# Reshaping a minibinder against an ABC transporter domain

The target was an ABC transporter domain-containing protein from Vagococcus salmoninarum.

Target sequence: MIELHNITVAYGKQQVLTDLTLTLNSGQIIGLVAPNGTGKSTFLHLLLNFIPPQSGKLLINQTLTYGSPKANRSIHQLITILPALEDLYPDLTGYEHLRLYQRLWQQPSSHLPQIIETLDMSAFLKLPVRRYSYGMRQRLALGMQLATNSPIMLMDEVMNGLDPSLVATVSQLLKDLAQEGKLIVIASHLLDNLEEISQRILFLNDQQVAYDWSKDNSQDSLSVSELYNEIYLQKRLKTKLS

Starting 65-residue binder: MKKKEKAKEIFSKLKSINSSFKFTYIYDVLMSSDPSDEEFLDIVALIAYDIDPDLYDEVQELKKE

Predicted complex (target, then binder):
Amino acid sequence: MIELHNITVAYGKQQVLTDLTLTLNSGQIIGLVAPNGTGKSTFLHLLLNFIPPQSGKLLINQTLTYGSPKANRSIHQLITILPALEDLYPDLTGYEHLRLYQRLWQQPSSHLPQIIETLDMSAFLKLPVRRYSYGMRQRLALGMQLATNSPIMLMDEVMNGLDPSLVATVSQLLKDLAQEGKLIVIASHLLDNLEEISQRILFLNDQQVAYDWSKDNSQDSLSVSELYNEIYLQKRLKTKLS
Amino acid sequence: MKKKEKAKEIFSKLKSINSSFKFTYIYDVLMSSDPSDEEFLDIVALIAYDIDPDLYDEVQELKKE
């Protein structure tokens, strides 16, 4: 579980969040939606302690407070982020990448075969990454994060470059991991997929959570796509009526 | 100077060549795991292989000590 208490944070000169209090509970997938990429990436980097807040406090599991270099070591053992494709090592094989992350997070290598099978990586795993297509790199990046077995997983556009059958497989895998107690935070533009897999979706706008959608909320008849349009695209109509 | 301390210096050189997120993140994780000297040297060698062949060779020499 991650707690934000009165968080204010900027990206460069732009305030991205102002006085935000929020709790992210374990055992669920939380979707993250914003009108542009800056708000989503800033939020994920805040959770990973790469961007310090200007004010407020963050805690993991009610005990681990952000703010020191020693805290970073503990935070980075508990929280992983989907590797950016530009951060992969072109001269290393896919298998060497999986082993790197498995060893860094001190996980058994016996977990790697199932990751390789689930993501259908066997055919290219022994090739250096410089030879990978975009889709092969995306599968490797997810496999690397899975190899960590971290209790908190942050993902920016995890489904990009995956064919529909693999999207379905990954969607089920993520639901299973959340059911096992993991916290998974997914920033995605695939709104229908996000609605299917997420228990909660945070709509960021105007330096706040403009809407906090819950799957269990039977009173809200709007789809996530309709909410996206209402929050981000219909704002002009509301201003015009006032 | 112990193998691990020499290897930490080599990793710091690798980090200065590429100061991106991935090196700060990996360094923090590696330091928090308290690995054996052998495990630490293997990981540093793997990363150096991609980045700097001279630093890779330095790590390989440390492994022989």

The target's site combined a hydrophobic surface (Phe50, Leu100, Leu104, Trp105), a strand (Ile79 to Ile81) and charged residues such as Asp87, Asp91 and Arg103. The binder met it mainly with its second and third helices. All structures and outcomes here came from computation, with nothing measured experimentally.

Each mutant was built on and compared with the reference, the best design so far. Replacements always refer to the binder.

## 1. Phe21→Met, Met31→Gln, Ile43→Leu

This mutant was a poorer predicted binder. In the second helix, Phe21 had rested against target Leu48, Phe50 and Ile81, and Met31 against Arg73; Ile43, in the third, had touched Leu104. No reliable complex emerged, so the new contacts were unknown.

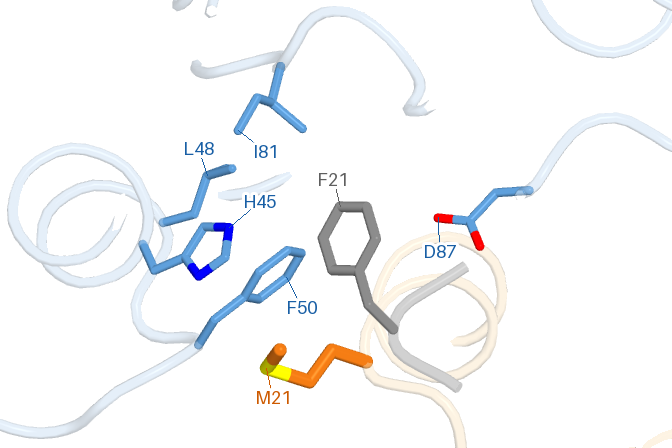
Phe21→Met near target Leu48, Phe50 and Ile81, with the old side chain gray, the new one orange and target residues blue. The close-ups each come from a single predicted structure, whose polar contacts are dashed; the description keeps to bonds found in a majority of the models.

## 2. Lys22→Met, Ser33→Met

Two methionines made a far better predicted binder, which became the reference. Lys22 had contacted target Asp87 and Tyr89. Met22 kept both, hydrogen-bonded to Asp87 through its own backbone, and also reached Leu88 and Met144. In the loop after the second helix, Met33 lost serine's hydrogen bond to target Gln106 but lay against Gln106 and Leu104. Added hydrophobic contact probably helped, though the two contributions could not be separated.

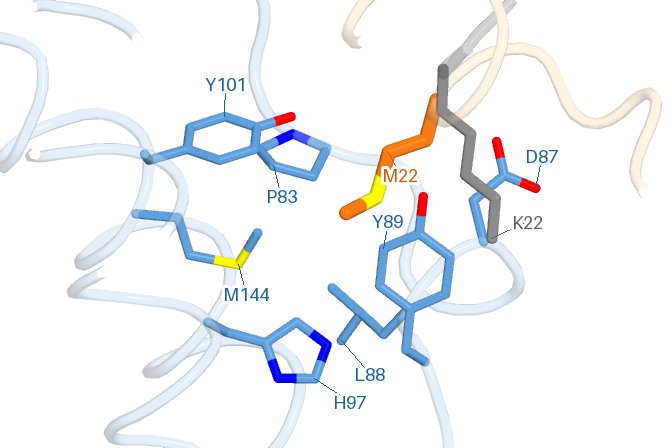
Lys22→Met beside target Asp87, Leu88, Tyr89 and Met144.

## 3. Asp42→Arg, Ile43→Leu, Asp50→Tyr

The result was a far poorer predicted binder, with no dependable placement on the target. Asp42 had formed a salt bridge with target Arg103, which an arginine might repel. Ile43 had touched Leu104, and Asp50, also in the third helix, had hydrogen-bonded to the backbone of Asp91.

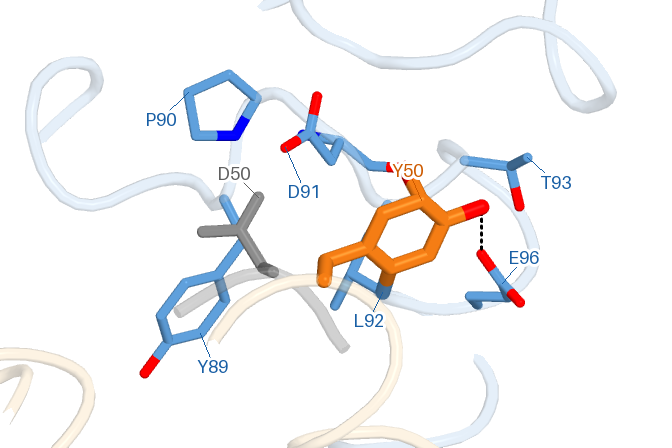
Asp50→Tyr near target Tyr89, Asp91 and Leu92.

## 4. Phe21→Met, Ile43→Gln, Asp50→Ser

This combination gave a far poorer predicted binder, whose position was uncertain. It removed the ring beside target Phe50, put a polar amide where isoleucine had met Leu104, and shortened the side chain near Tyr89 and Leu92. Lost packing was a plausible cause.

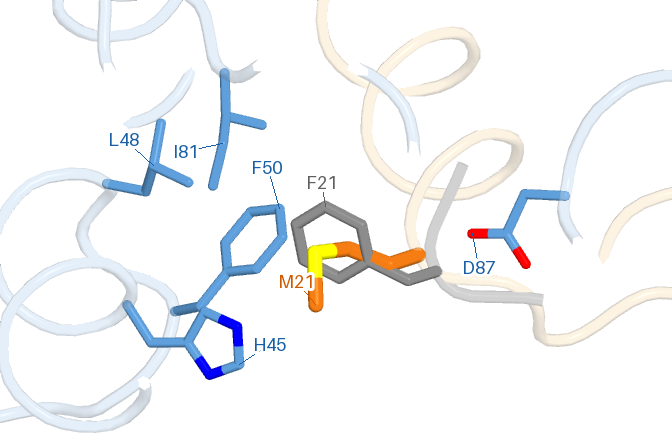
Phe21→Met near target His45, Leu48, Phe50 and Ile81.

## 5. Phe21→Trp, Ser32→Thr, Asp42→Ser

A poorer predicted binder resulted. Trp21 retained target Phe50 but lost His45, Leu48 and Ile81, suggesting that the larger ring sat differently. Ser42 reduced the Arg103 salt bridge to a hydrogen bond. Thr32, ending the second helix, gained a hydrogen bond to target Gln77, apparently too little to compensate.

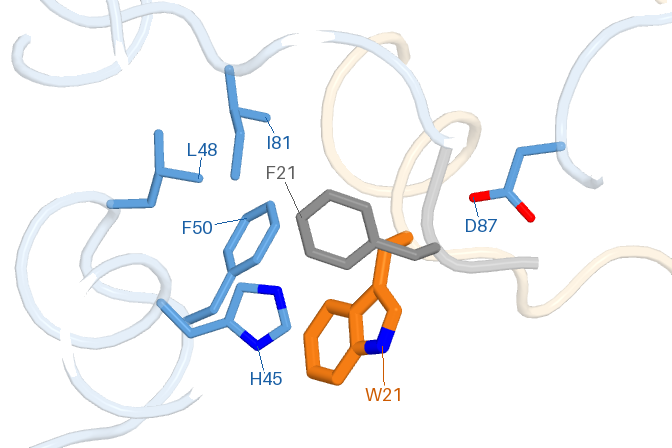
Phe21→Trp near target His45, Leu48, Phe50 and Ile81.

## 6. Ser20→Glu, Ile26→Tyr, Ile43→Leu

This mutant was a much poorer predicted binder and lacked a credible bound structure. Loop residue Ser20 had touched target Asp87, where glutamate might bring repulsion. Ile26 had sat against Tyr101 and Leu104, and tyrosine may have crowded that space, close to Ile43's own contact with Leu104.

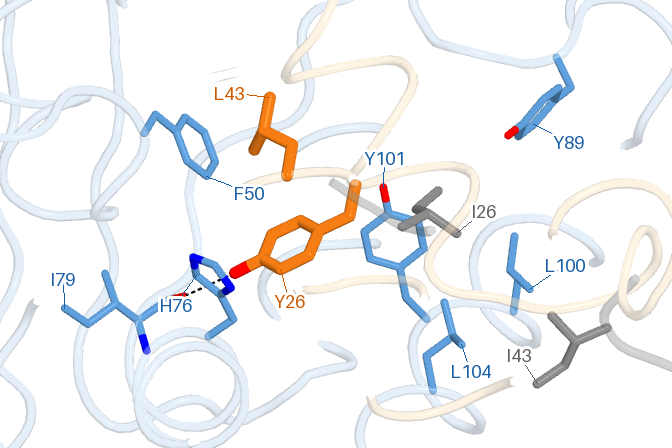
Ile26→Tyr and Ile43→Leu near target Leu100, Tyr101 and Leu104.

## 7. Asp42→Tyr, Ile43→Leu, Ile47→Met

Changing these third-helix residues produced a poorer predicted binder. Tyr42 touched target Arg103 but could form no salt bridge, and residue 47 moved from Leu100 to Tyr89. Leu43 still met Leu104, although binder Val29 no longer did. The lost charge pair may have contributed.

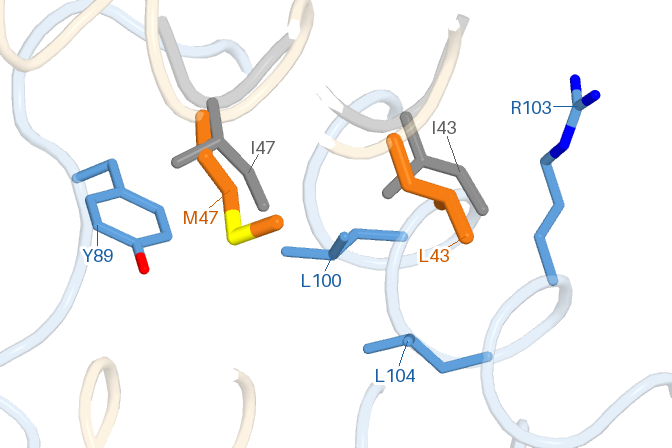
Ile43→Leu and Ile47→Met near target Tyr89, Leu100 and Leu104.

## 8. Tyr25→Leu, Leu30→Glu, Leu46→Asn

These replacements left a far poorer predicted binder that could not be placed reliably. Tyr25 had touched target Trp105 and hydrogen-bonded to the Ile79 backbone, which leucine's side chain cannot do. Leu30 had met Leu104, and Leu46 had met Leu92, Glu96 and Leu100; polar substitutes probably suited these largely hydrophobic neighbours badly.

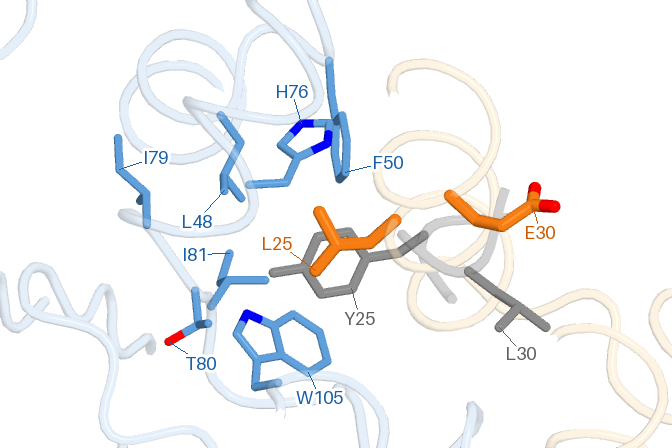
Tyr25→Leu and Leu30→Glu, with target His76, Ile79 and Trp105.

## 9. Lys4→Ile, Lys15→Arg

The pair yielded a poorer predicted binder. Both positions lay in the first helix, without lasting target contact before or after. Binder Ser20 lost target Asp87 while Asp28 gained His76, but the contacts offered no clear explanation.

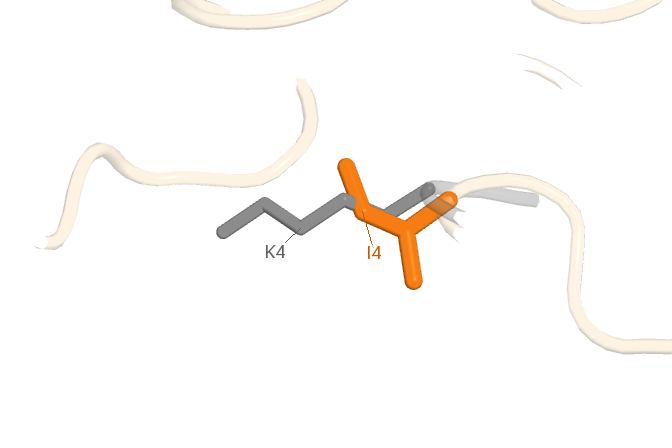
Lys4→Ile, with no target residue close enough to draw.

## 10. Thr24→Leu, Ser32→Gly, Pro35→Tyr

This mutant was a better predicted binder and became the reference. Loop residue Pro35 had made no steady contact, whereas Tyr35 lay against target Leu104 and Gln106 and hydrogen-bonded to the Leu104 backbone. Leu24 offered Phe50 a more hydrophobic partner than threonine, while Gly32 only grazed Arg73. Binder Asp34 also gained a backbone hydrogen bond to Gln106. Better loop anchoring may have helped, but no replacement was tested alone.

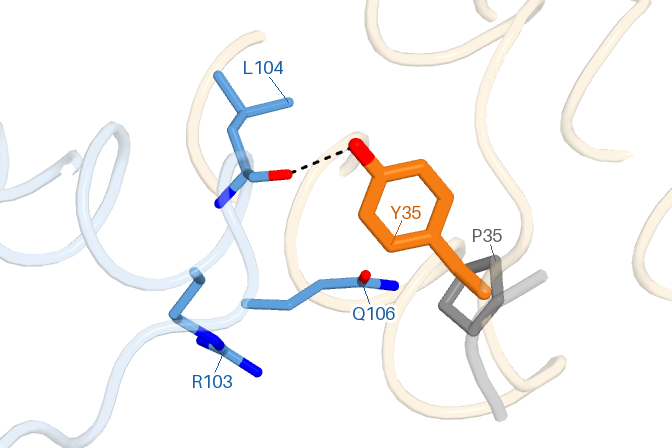
Pro35→Tyr beside target Arg103, Leu104 and Gln106.

## 11. Tyr25→Glu, Leu46→Met

The outcome was a far poorer predicted binder, without a trustworthy complex. Tyr25 had sat among target Leu48, Ile81 and Trp105, where burying a charge could be costly and glutamate could not donate a hydrogen bond to Ile79. Methionine may also have fitted less well between target Leu92 and Leu100.

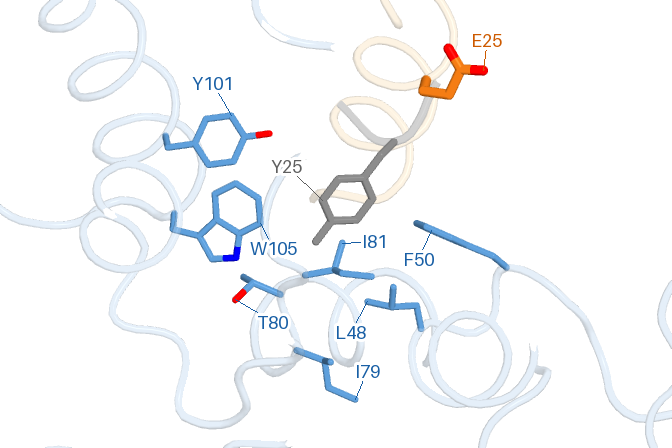
Tyr25→Glu near target Leu48, Ile79, Ile81 and Trp105.

## 12. Phe21→Trp, Leu24→Phe, Ile26→Val

These second-helix changes made a much poorer predicted binder. Trp21 exchanged target Leu48 and Ile81 for Ile51, Phe24 lost Phe50, and the shorter Val26 kept Leu104 but lost Tyr89 and Tyr101. Binder Met22 also lost its hydrogen bond to Asp87, suggesting that the helix had shifted.

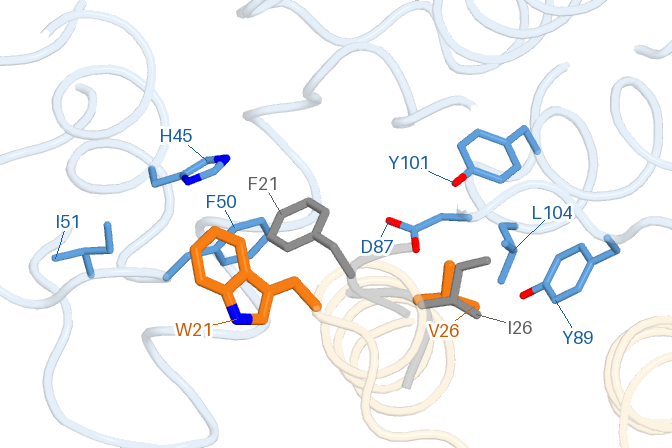
Phe21→Trp and Ile26→Val near target Phe50, Ile51, Tyr101 and Leu104.

## 13. Leu30→Phe, Met33→Leu, Leu46→His

This mutant was a far poorer predicted binder. Phe30 still touched target Leu104, Leu33 kept Gln77 and added Gln106, and His46 kept its neighbours while hydrogen-bonding to the Glu96 backbone. These contacts did not explain the size of the drop, though a polar ring may have suited target Leu92 and Leu100 poorly.

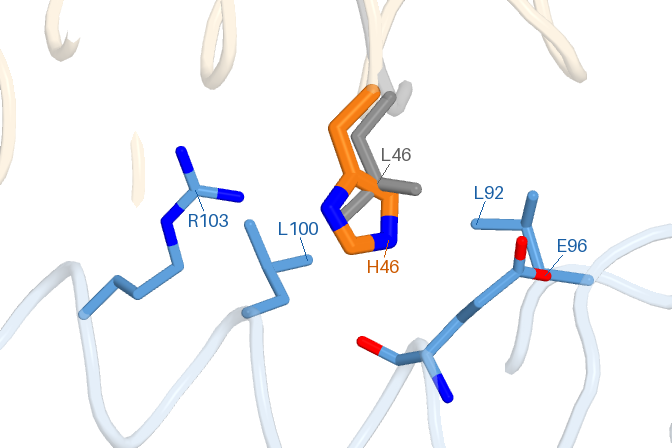
Leu46→His among target Leu92, Glu96 and Leu100.

## 14. Ser20→Tyr, Phe21→His

A far poorer predicted binder came from this pair. Tyr20 lost target Asp87, and His21 retained only Phe50. Neighbouring Met22 lost its Asp87 hydrogen bond and its packing with Leu88 and Tyr89, so the start of the helix had probably been displaced.

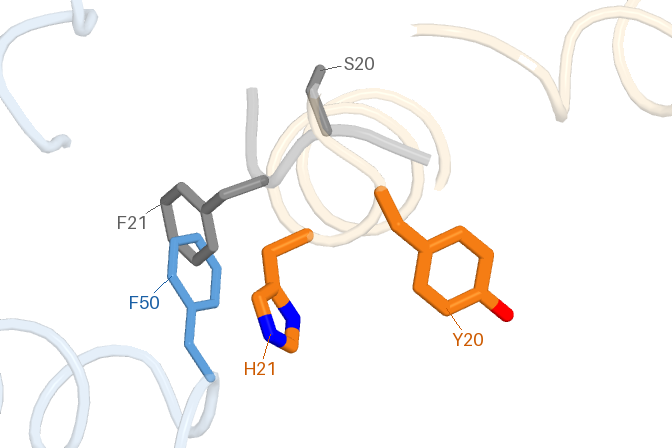
Phe21→His and Ser20→Tyr near target Phe50, with the old binder laid onto the new pose.

## 15. Tyr25→Gln, Ile47→Val, Asp50→Gln

Together these gave a better predicted binder, which became the reference. Gln25 gave up tyrosine's packing with target Leu48 and Ile81 but hydrogen-bonded to the backbones of both Ile79 and Ile81. A neutral amide can both donate and accept, which suits an exposed strand edge. Gln50 kept Tyr89 and Leu92, losing the hydrogen bond to Asp91 but also the clash of like charges. Val47 kept Leu100 and lost Tyr89. Either glutamine might explain the gain. Meanwhile, binder Phe21 lost Leu48 and Ile81.

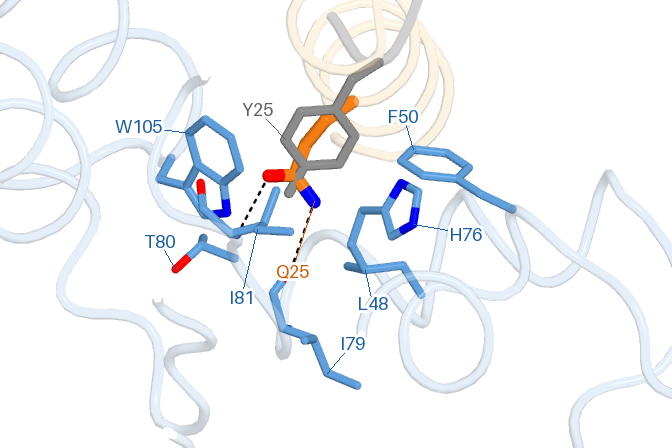
Tyr25→Gln beside target His76, Ile79, Ile81 and Trp105.

## 16. Ser20→Thr, Phe21→Pro, Gln60→Ile

This mutant was a comparable predicted binder, so the reference stayed. Thr20 still touched target Asp87, and position 60, in the fourth helix, remained off the interface. Pro21 only brushed Phe50 and Asp87, where phenylalanine had packed against His45 and Phe50. Proline is often tolerated at the start of a helix.

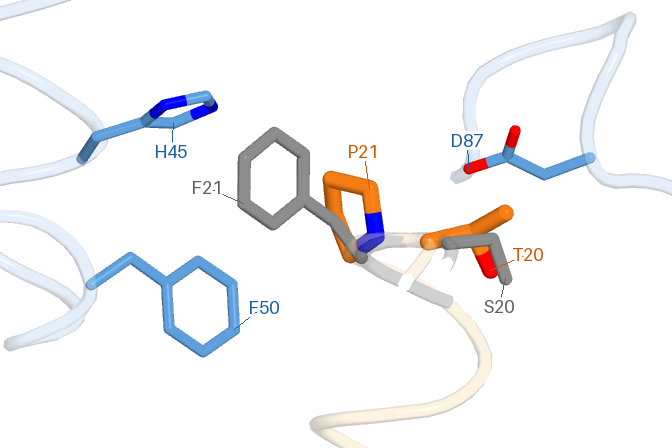
Phe21→Pro and Ser20→Thr near target His45, Phe50 and Asp87.

## 17. Phe21→Pro, Met31→Leu

Predicted binding was essentially unchanged, and the reference was retained. Leu31 preserved methionine's contact with target Arg73, while Pro21 again made only glancing contact. The ring at position 21 therefore seemed dispensable in this reference.

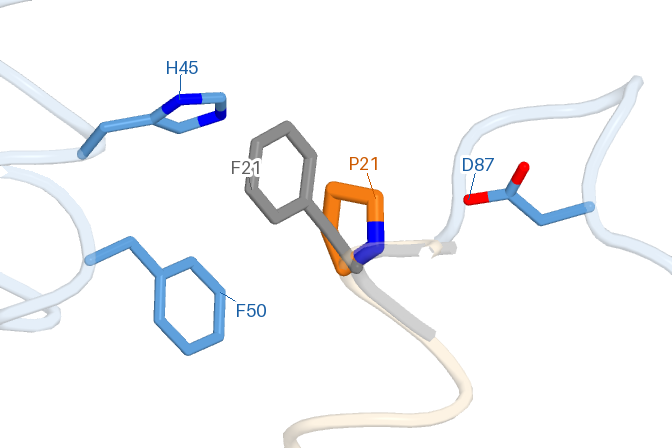
Phe21→Pro near target His45, Phe50 and Asp87.

## The final design

Mutant 15 was the best overall, a far better predicted binder than the start, with a confidently modelled interface. It carried Lys22→Met, Thr24→Leu, Tyr25→Gln, Ser32→Gly, Ser33→Met, Pro35→Tyr, Ile47→Val and Asp50→Gln.

Final sequence: MKKKEKAKEIFSKLKSINSSFMFLQIYDVLMGMDYSDEEFLDIVALVAYQIDPDLYDEVQELKKE

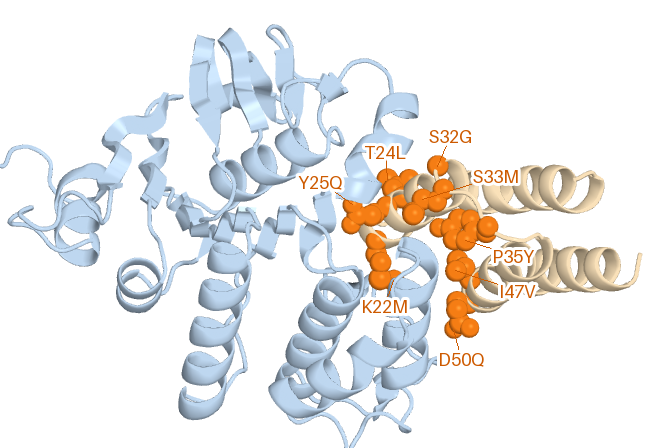
The final complex, with the target pale blue, the binder pale orange and side chains that differ from the start as orange spheres.

## What this target wants

The predictions favored a hydrophobic centre, with binder Ile26, Val29, Leu30 and Ile43 around target Leu104, and Leu46 and Val47 against Leu100. Binder Met22 reached target Leu88 and Tyr89, while Leu24 met Phe50.

Around that centre, they favored a neutral amide at binder position 25 for the target's strand, acids at 39 and 42 for Arg103, an uncharged residue at 50 near Asp91, and Met33 and Tyr35 beside Gln106. Small residues suited position 20, and position 21 tolerated proline in the final background.

They disfavored mutants with bulky or acidic residues at 20, Met, Trp or His at 21, Leu or Glu at 25, or any tested replacement at 26, 30, 42, 43 or 46. Because replacements always came in groups, these preferences remained inferences about combinations.